# Designing a minibinder for an NTF2 family protein

The target is a protein of the nuclear transport factor 2 (NTF2) family from Longimicrobium sp., and the sequence used may be one domain of it. Its binding site is built mostly from strands, with helices and loops at the margins, and mixes aromatic, acidic and arginine side chains. Every structure and binding effect described here is computed, and none has been measured.

Target sequence: MTRILLILLALAVTAPADARAQAAAEDSVRAVVVQMFDAMRTRDSASLRSLFTADARLQTAVVRRDGTPSLTTEPVDSFVHAVGAPSEVVWDERVDAWHVRIDGPLAVATVDYSFYAGPQFSHCGIDAFQLFRGTDGWKIFQLTDTRRRTGCPVQPGSSPP

Starting binder, 63 residues: DELEELFDEIEEFARELIDSGYSYEEAIELIEDKFPDFELNTTLYYFMAILVAEIFLESASEQ

Backbone model:
Amino acid sequence: MTRILLILLALAVTAPADARAQAAAEDSVRAVVVQMFDAMRTRDSASLRSLFTADARLQTAVVRRDGTPSLTTEPVDSFVHAVGAPSEVVWDERVDAWHVRIDGPLAVATVDYSFYAGPQFSHCGIDAFQLFRGTDGWKIFQLTDTRRRTGCPVQPGSSPP
Amino acid sequence: DELEELFDEIEEFARELIDSGYSYEEAIELIEDKFPDFELNTTLYYFMAILVAEIFLESASEQ
């Protein structure tokens, strides 16, 4: 009887706590990305900027109309200032799918996204995030996106549901 | 500056397209044809997408 009780206690301690810790960590990474999209919708440039590290990079990987592949880099502050500009049109970036992987202080998150300029479907692509867990939580230090208007989960001219 | 001039040109062109009855998708396609360097970074593309949607919103409210 004593050995059975000790075995059951050991199994209970190890399995549920590890699974909950991993799920909580993944949820906290997703929460940063959700906060970024919410800040874009509300044009909250201060909240948006706070989600990035000081030296964060924003990059774009596209194929130009002439077929040439291009990788550009821009300051996060340029994006933050554009989001903060007055407009009656909502910056609405929606998640179609998630993939999150965490290794210690590094998180890698990809988002399949659809962007709506208010009621207008604009484009889709992938956001590729790298986040660092510092003393103040997870922060984005690299964001690279792709962009296309074909092969999207939303048909052109569709209204959002 | 050069970006301000670029966006003034995009806005003028977008207004012409909307007045001519093009849809949002058609207008974006024609803007991308006329201003191909515009596609290079996220900020410029998103701001263009928003600007054109603003013009569509204005046009609808004037009807």
């Amino acid at each position: 009887m004593t050995r059975i009780l000790l075995i059951l206690l050991a199994l209970a301690v190890t399995a549920p706590a590890d699974a909950r810790a991993q799920a909580a960590a993944e949820d906290s990474v997703r929460a940063v990305v959700v906060q970024m999209f919410d800040a874009m919708r509300t044009r909250d440039s201060a909240s948006l900027r706070s989600l990035f590290t000081a030296d964060a990079r924003l990059q774009t990987a596209v194929v130009r109309r002439d077929g040439t592949p291009s990788l550009t880099t821009e300051p996060v502050d340029s994006f933050v200032h554009a989001v903060g500009a007055p407009s009656e049109v909502v910056w609405d970036e929606r998640v179609d799918a998630w993939h999150v992987r965490i290794d210690g202080p590094l998180a890698v998150a990809t988002v399949d996204y659809s962007f709506y300029a208010g009621p207008q479907f604009s484009h889709c692509g992938i956001d590729a995030f790298q986040l660092f867990r510092g003393t103040d939580g997870w922060k984005i230090f690299q964001l690279t996106d792709t962009r296309r208007r074909t092969g999207c989960p939303v048909q052109p001219g569709s209204s959002p549901p | 500056d050069e970006l301000e001039e670029l966006f003034d040109e995009i806005e003028e062109f977008a207004r012409e397209l909307i007045d001519s009855g093009y849809s949002y998708e058609e207008a974006i396609e024609l803007i991308e044809d006329k201003f191909p360097d515009f596609e290079l970074n996220t900020t410029l593309y998103y701001f263009m997408a928003i600007l054109v949607a603003e013009i569509f919103l204005e046009s609808a409210s004037e009807q």

The binder meets the site with helix 2, helix 3 and the loop between them. Each mutant is made from, and compared with, the best design so far, called the reference. Replacements are always in the binder, and their contact partners are in the target.

## Helix 2 and the connecting loop

The first mutant combines Y24T and E32W. Binder Y24 packs against target Q120, while E32 forms salt bridges with target R65 and R149. Predicted affinity falls sharply. Both new residues only graze those partners, and the bridge from binder E29 to R65 also goes. Lost packing and lost charge pairing may both contribute.

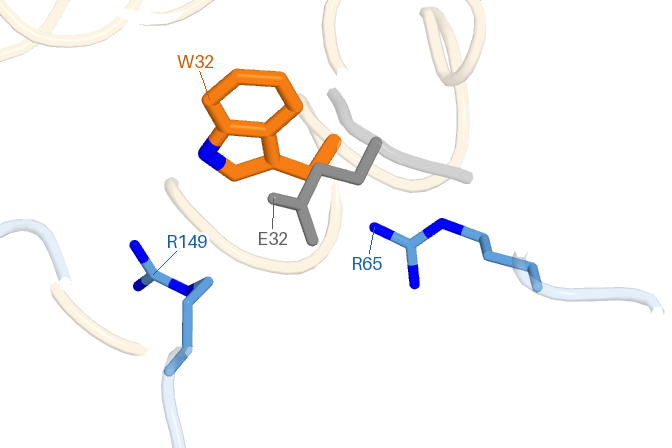
E32W beside target R65 and R149, with the old side chain gray, the new one orange and target residues blue. Throughout, dashed lines are the polar contacts of just the one model drawn; the discussion ignores those that don't recur across predictions.

E25I and E29Q alter a glutamate resting on target P156 and another bridging target R65 and R149. The pair is predicted to be neutral, so the reference stays. I25 packs against target F121 and R149, perhaps offsetting the bridges that uncharged Q29 cannot make.

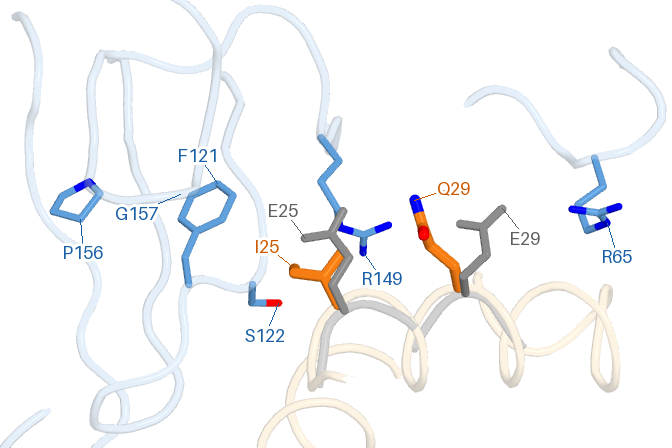
E25I and E29Q near target R65, F121, R149 and P156.

Next come Y24M, D37V and E39D. Besides Y24 on target Q120, these involve the loop, where D37 pairs with target R64 and the E39 backbone hydrogen bonds to target R147. The mutant underperforms in silico. M24 still reaches Q120, and D39 takes over R64 as V37 disengages. Binder Y46 loses its hydrogen bond to target H123, but no single cause stands out.

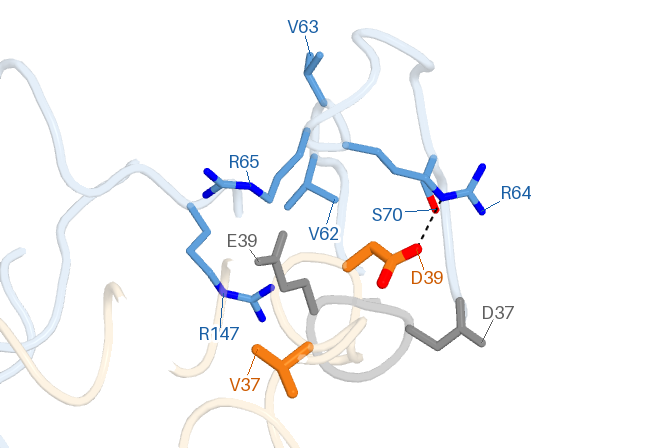
E39D and D37V near target R64, R65 and R147.

Y24P, L40A and F47Y replace the tyrosine on Q120, a loop leucine that packs on target R64 and bonds through its backbone to target T72, and a helix 3 phenylalanine that scarcely meets the target. Predicted affinity is lower. P24 and A40 keep the Q120 and T72 contacts, and Y47 stays peripheral. Lost salt bridges from binder E29 and D37 may matter, as may proline's poor fit in a helix.

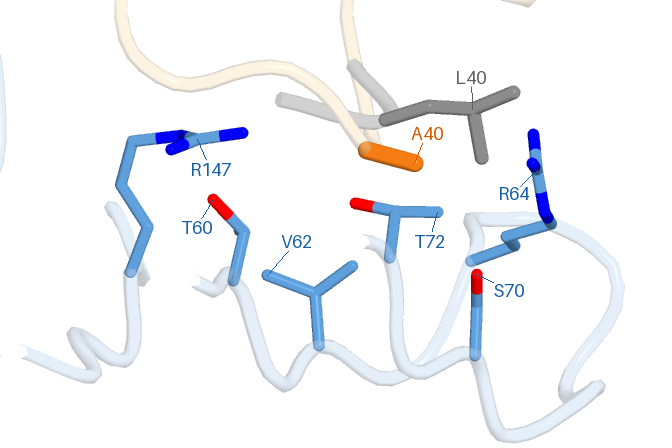
L40A near target R64 and T72.

E29D shortens the acid bridging target R65 and R149, and F47A trims the ring that brushes target A82, A85 and W91. Predicted affinity rises, and this mutant becomes the reference. D29 bridges only R149, A47 makes little contact, and binder D37 lets go of R64. The contacts do not explain the gain.

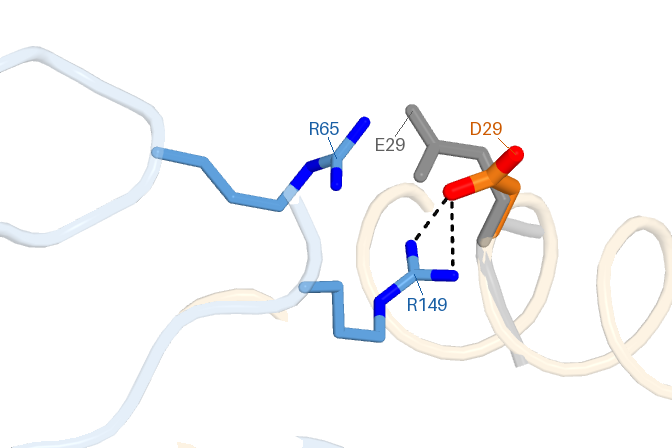
E29D with target R65 and R149.

## The loop and the start of helix 3

Binder N41 lies against target E74, and Y45 against target H123 and R147. With N41H and Y45L, the mutant underperforms in silico. H41 retains E74, but L45 reaches only R147. An aromatic ring may be needed to span the histidine and arginine, and salt bridges gained elsewhere do not compensate.

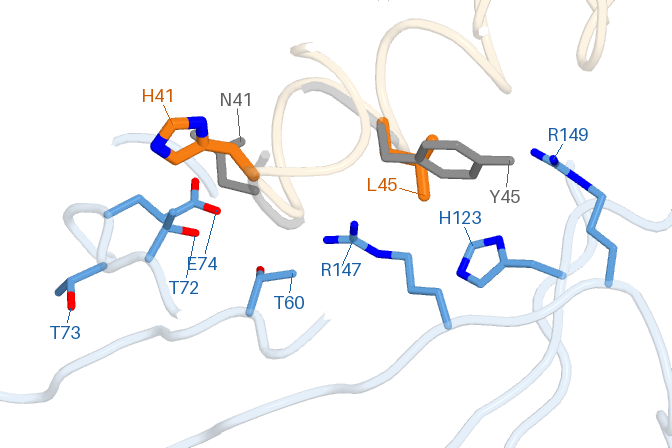
N41H and Y45L near target E74, H123 and R147.

E39A and L40Q change residues whose backbones hydrogen bond to target R147 and T72, respectively. Predicted affinity is about the same, and neither is kept. Both new residues bond to R147 through the backbone, which probably explains the tolerance, since such bonds need no particular side chain.

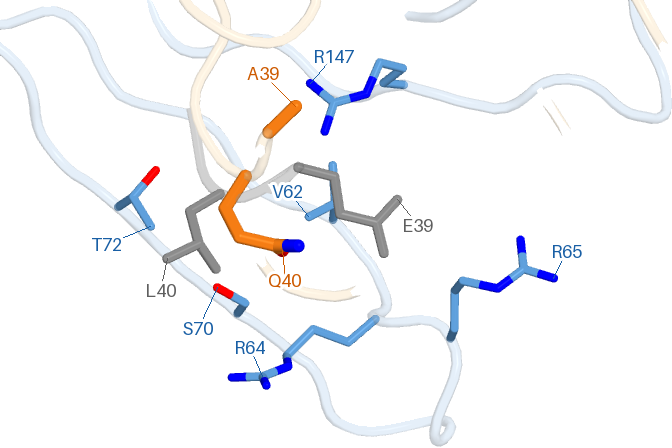
L40Q and E39A near target T72 and R147.

L40M accompanies Y46W. L40 holds target T72 by its backbone, while Y46 sits among target M40, W91, E93, F115 and H123, hydrogen bonding to E93 and H123. The combination is predicted to be strongly deleterious. The new methionine keeps T72 and adds R64. W46 gains target F79 but loses E93, and binder T42 and T43 lose contacts with F79. The larger ring may crowd the pocket while leaving its acid without a partner.

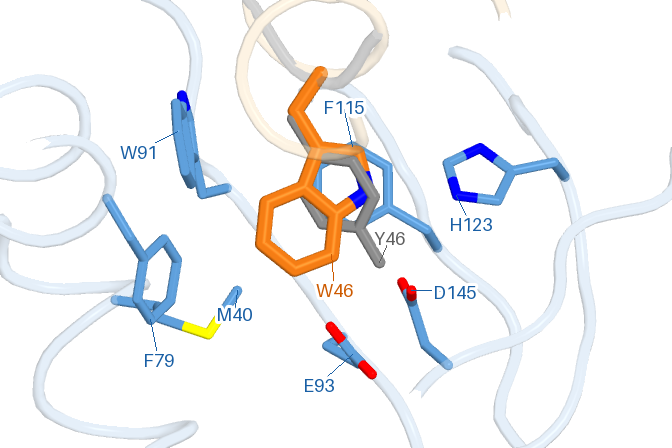
Y46W among target M40, F79, W91, E93, F115 and H123.

I28E, N41Q and Y45W replace residues packed on target R149, on E74, and on H123 and R147, respectively. Predicted affinity falls. Yet E28 hydrogen bonds to target S122, Q41 keeps E74, and W45 adds a bond to H123 and packing on R149. These contacts offer no clear reason, and show that a busier interface need not be a better one.

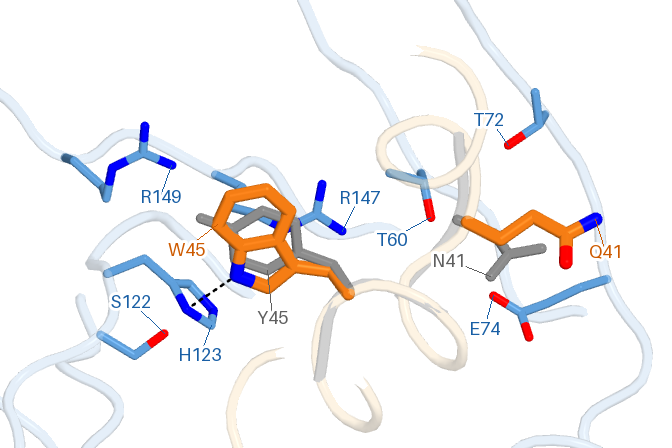
Y45W and N41Q near target E74, H123, R147 and R149.

## Helix 3 and its flanks

Binder I50 covers a hydrophobic patch of target V89, W91, F115 and A117, A53 meets V89 and A117, and E25 now only skims target R149 and P156. The mutant with E25S, I50T and A53R has lower predicted affinity. S25 hydrogen bonds to R149, T50 bonds to W91 but leaves F115 and A117, and R53 extends to target P119. A bulky charge on this nonpolar surface may be costly, though its effect is not isolated.

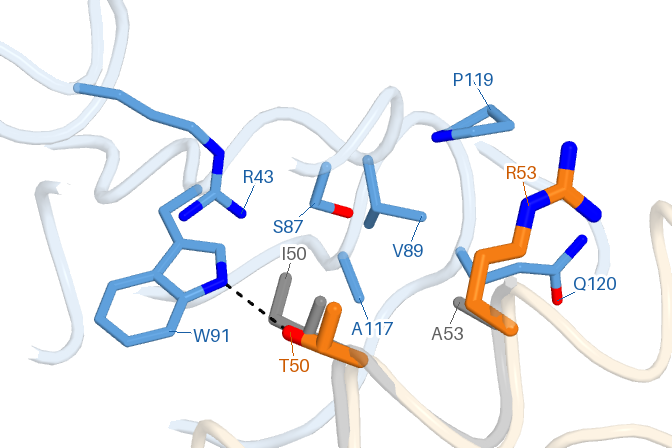
I50T and A53R near target V89, W91, A117 and P119.

E25S, at the same marginal contact, now joins T42S. Binder T42 bonds to target T60 and E74 through its backbone and to T60 and D145 through its hydroxyl, and packs on F79. The result is neutral in silico, and the reference stands. S25 again bonds to R149. S42 gives up F79 and the side-chain bond to T60, but its backbone bonds and the link to D145 survive and may suffice.

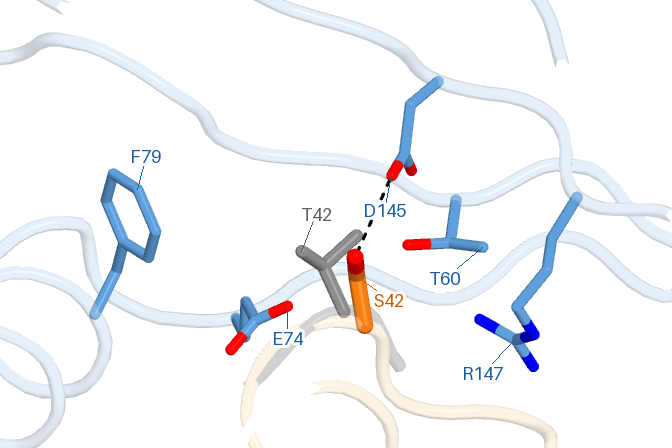
T42S with target T60, E74, F79 and D145.

I50Q places an amide where isoleucine covers the hydrophobic patch, and F56L changes a residue barely reaching target Q120. Predicted affinity hardly moves, so neither carries forward. Q50 hydrogen bonds to target R43 and W91, and L56 packs on Q120. Polar contacts at the rim may make up for the lost nonpolar ones.

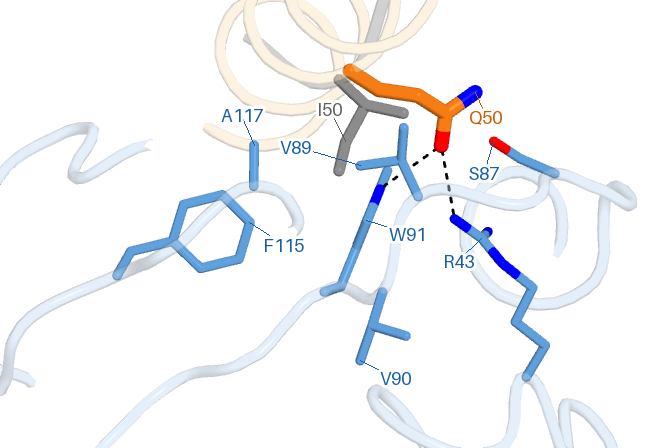
I50Q near target R43, S87, V89 and W91.

D33N and E54Q turn acids into amides. D33 pairs with target R65, and E54 bonds to target S87 and rests on V89. The prediction is neutral, leaving the reference in place. N33 still hydrogen bonds to R65, while Q54 keeps only V89. Neither negative charge appears essential.

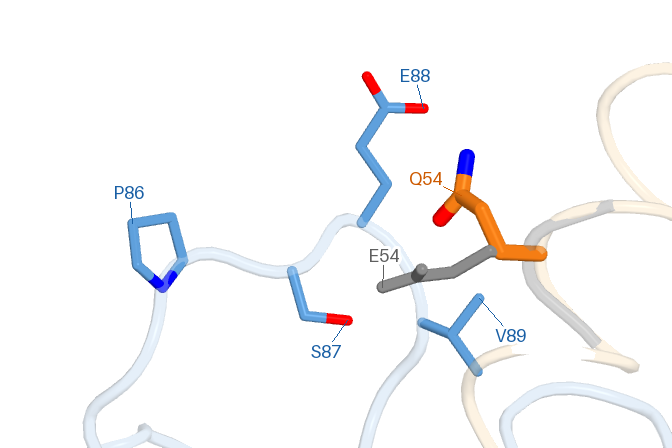
E54Q near target S87 and V89.

Y24K and D33R put positive charges at the contacts with target Q120 and R65. Predicted affinity is much lower. K24 keeps Q120 and bonds to the backbone of target F121, but R33 sits close to the like-charged R65. Since neutral asparagine is tolerated there, repulsion is a plausible cause, although losing Y24 may add to it.

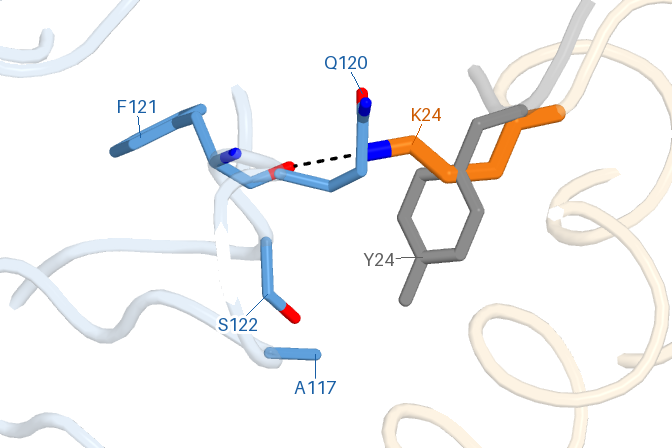
Y24K near target Q120 and F121.

Y24H, I50A and F56V shrink the residue on target Q120, the one over the hydrophobic patch, and the one just short of Q120. This mutant underperforms in silico. H24 packs on Q120 and S122, A50 retains only W91, and V56 stays marginal. Binder Y46 also loses its bond to target H123. Any of the three replacements could be responsible.

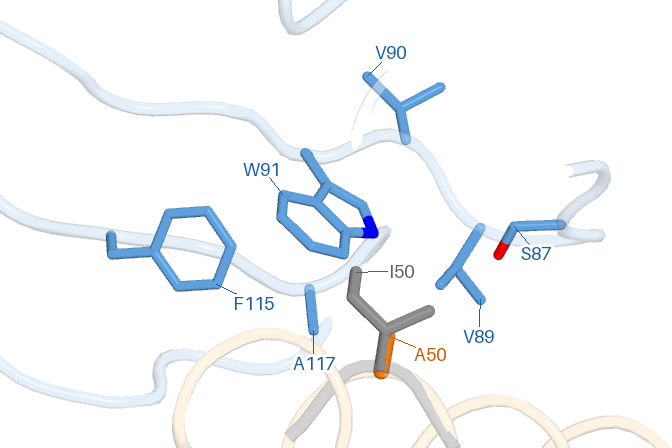
I50A near target V89, W91, F115 and A117.

## The pocket and its surroundings

L40F, Y46K and I50A change the loop residue bonded to target T72, the tyrosine bonded to target E93 and H123, and the isoleucine on the patch. Together they are predicted to be beneficial, and all three enter the reference. K46 packs on target M40, W91 and F115, keeps the H123 bond and forms a salt bridge with E93. Lysine plausibly suits this pocket because its hydrocarbon stem lies along nonpolar walls while its charged tip meets the acid. A50 touches W91, the F40 backbone bonds to target R147, and binder E39 engages target R64 and S70, so the credit may be shared.

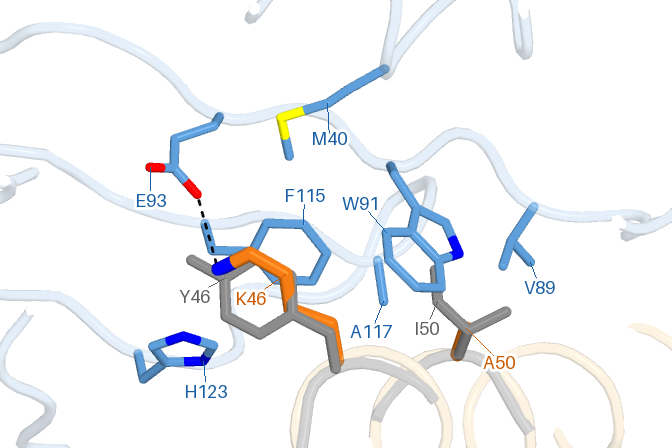
Y46K and I50A with target M40, W91, E93, F115 and H123.

In this reference, the E25 backbone bonds to target R149, and E39 contacts target R64, S70 and T72. E25G with E39D leaves predicted affinity essentially unchanged and is not adopted. G25 keeps the backbone bond and D39 keeps the same partners, so the shorter acid seems adequate.

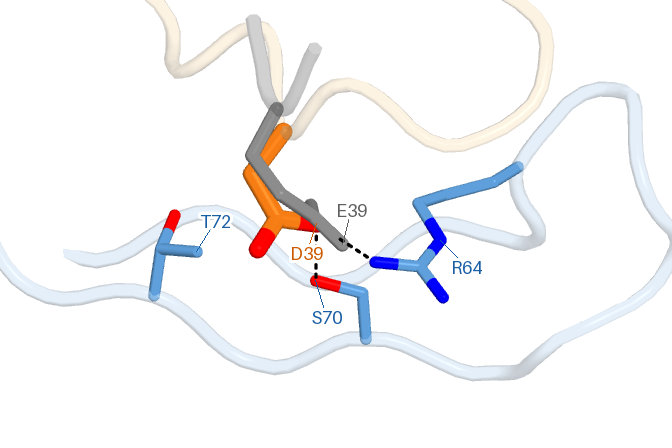
E39D with target R64, S70 and T72.

F40L restores leucine where the backbone bonds to target R147, and Y45K replaces the ring on target H123 and R147. Predicted affinity falls. L40 returns to target T72, and binder E39 loses its bridge to R64 and bond to S70. K45 preserves the packing but brings positive charge near target R149. Repulsion, the rearranged loop or both could explain the loss.

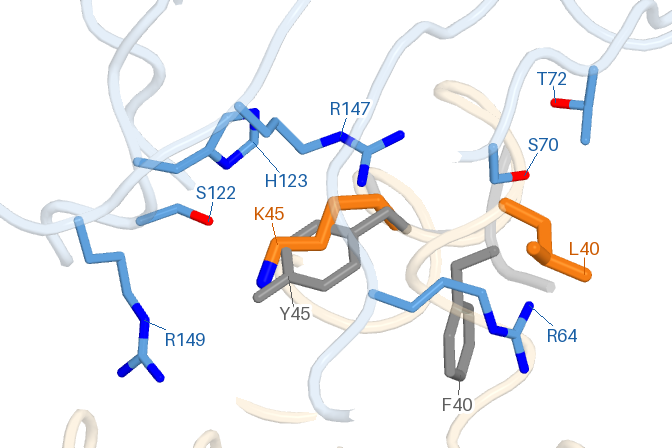
Y45K and F40L near target T72, H123, R147 and R149.

D29E lengthens the acid paired with target R149, and E54K reverses the charge of a residue contacting target S87, E88 and V89. The mutant is predicted to be neutral and is not kept. Both new side chains make only glancing contact. These edge interactions may count for little, or new packing of binder A50 and A53 on V89 may offset their loss.

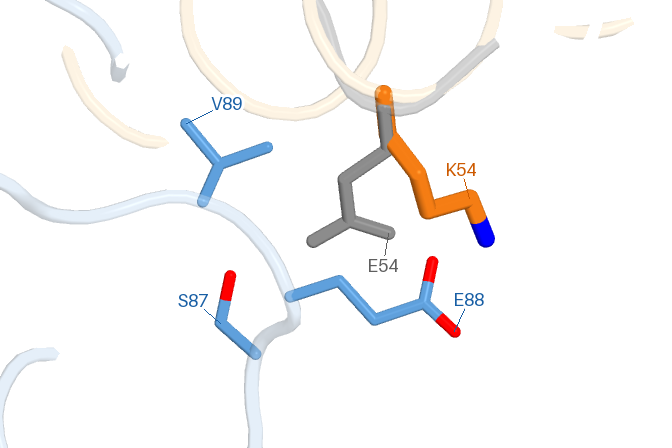
E54K near target S87, E88 and V89.

## What this target wants from a binder

The best design carries E29D, L40F, Y46K, F47A and I50A. Its predicted affinity is much higher than that of the starting binder, and its interface is modelled with confidence.

Final binder: DELEELFDEIEEFARELIDSGYSYEEAIDLIEDKFPDFEFNTTLYKAMAALVAEIFLESASEQ

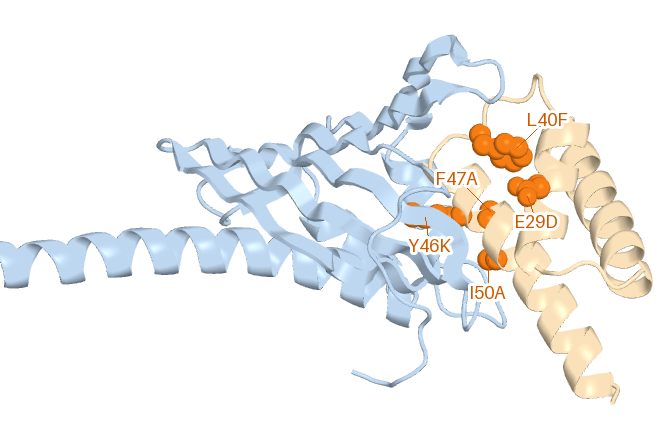
The final complex, with the target pale blue, the binder pale orange and side chains that differ from the start as orange spheres.

The predictions favor an interface centered on helix 3. Binder T42 and T43 anchor its start with hydrogen bonds to target T60, E74 and D145, and serine is tolerated at 42. Position 46 appears to need a side chain that packs against target M40, W91 and F115 and offers a polar tip to E93. Tyrosine does this, lysine does it with a complementary charge, and tryptophan misses the acid. Alanine serves at binder positions 47, 50 and 53 in the best design.

Tyrosine is favored at binder position 45, against target H123 and R147, and at 24, against Q120. Every mutant replacing either underperforms in silico, although each also carries other replacements.

Facing target R64, R65 and R149, the predictions favor acidic or neutral polar residues, such as binder D29, D33 and E39, with the loop backbone bonded to R147. Individual salt bridges there are often dispensable, and positions 25 and 54 accept varied side chains. The features to avoid, judging from these combined replacements, are positive charge near the target's arginines at binder positions 33 and 45, arginine at 53, and tryptophan at 32, 45 or 46.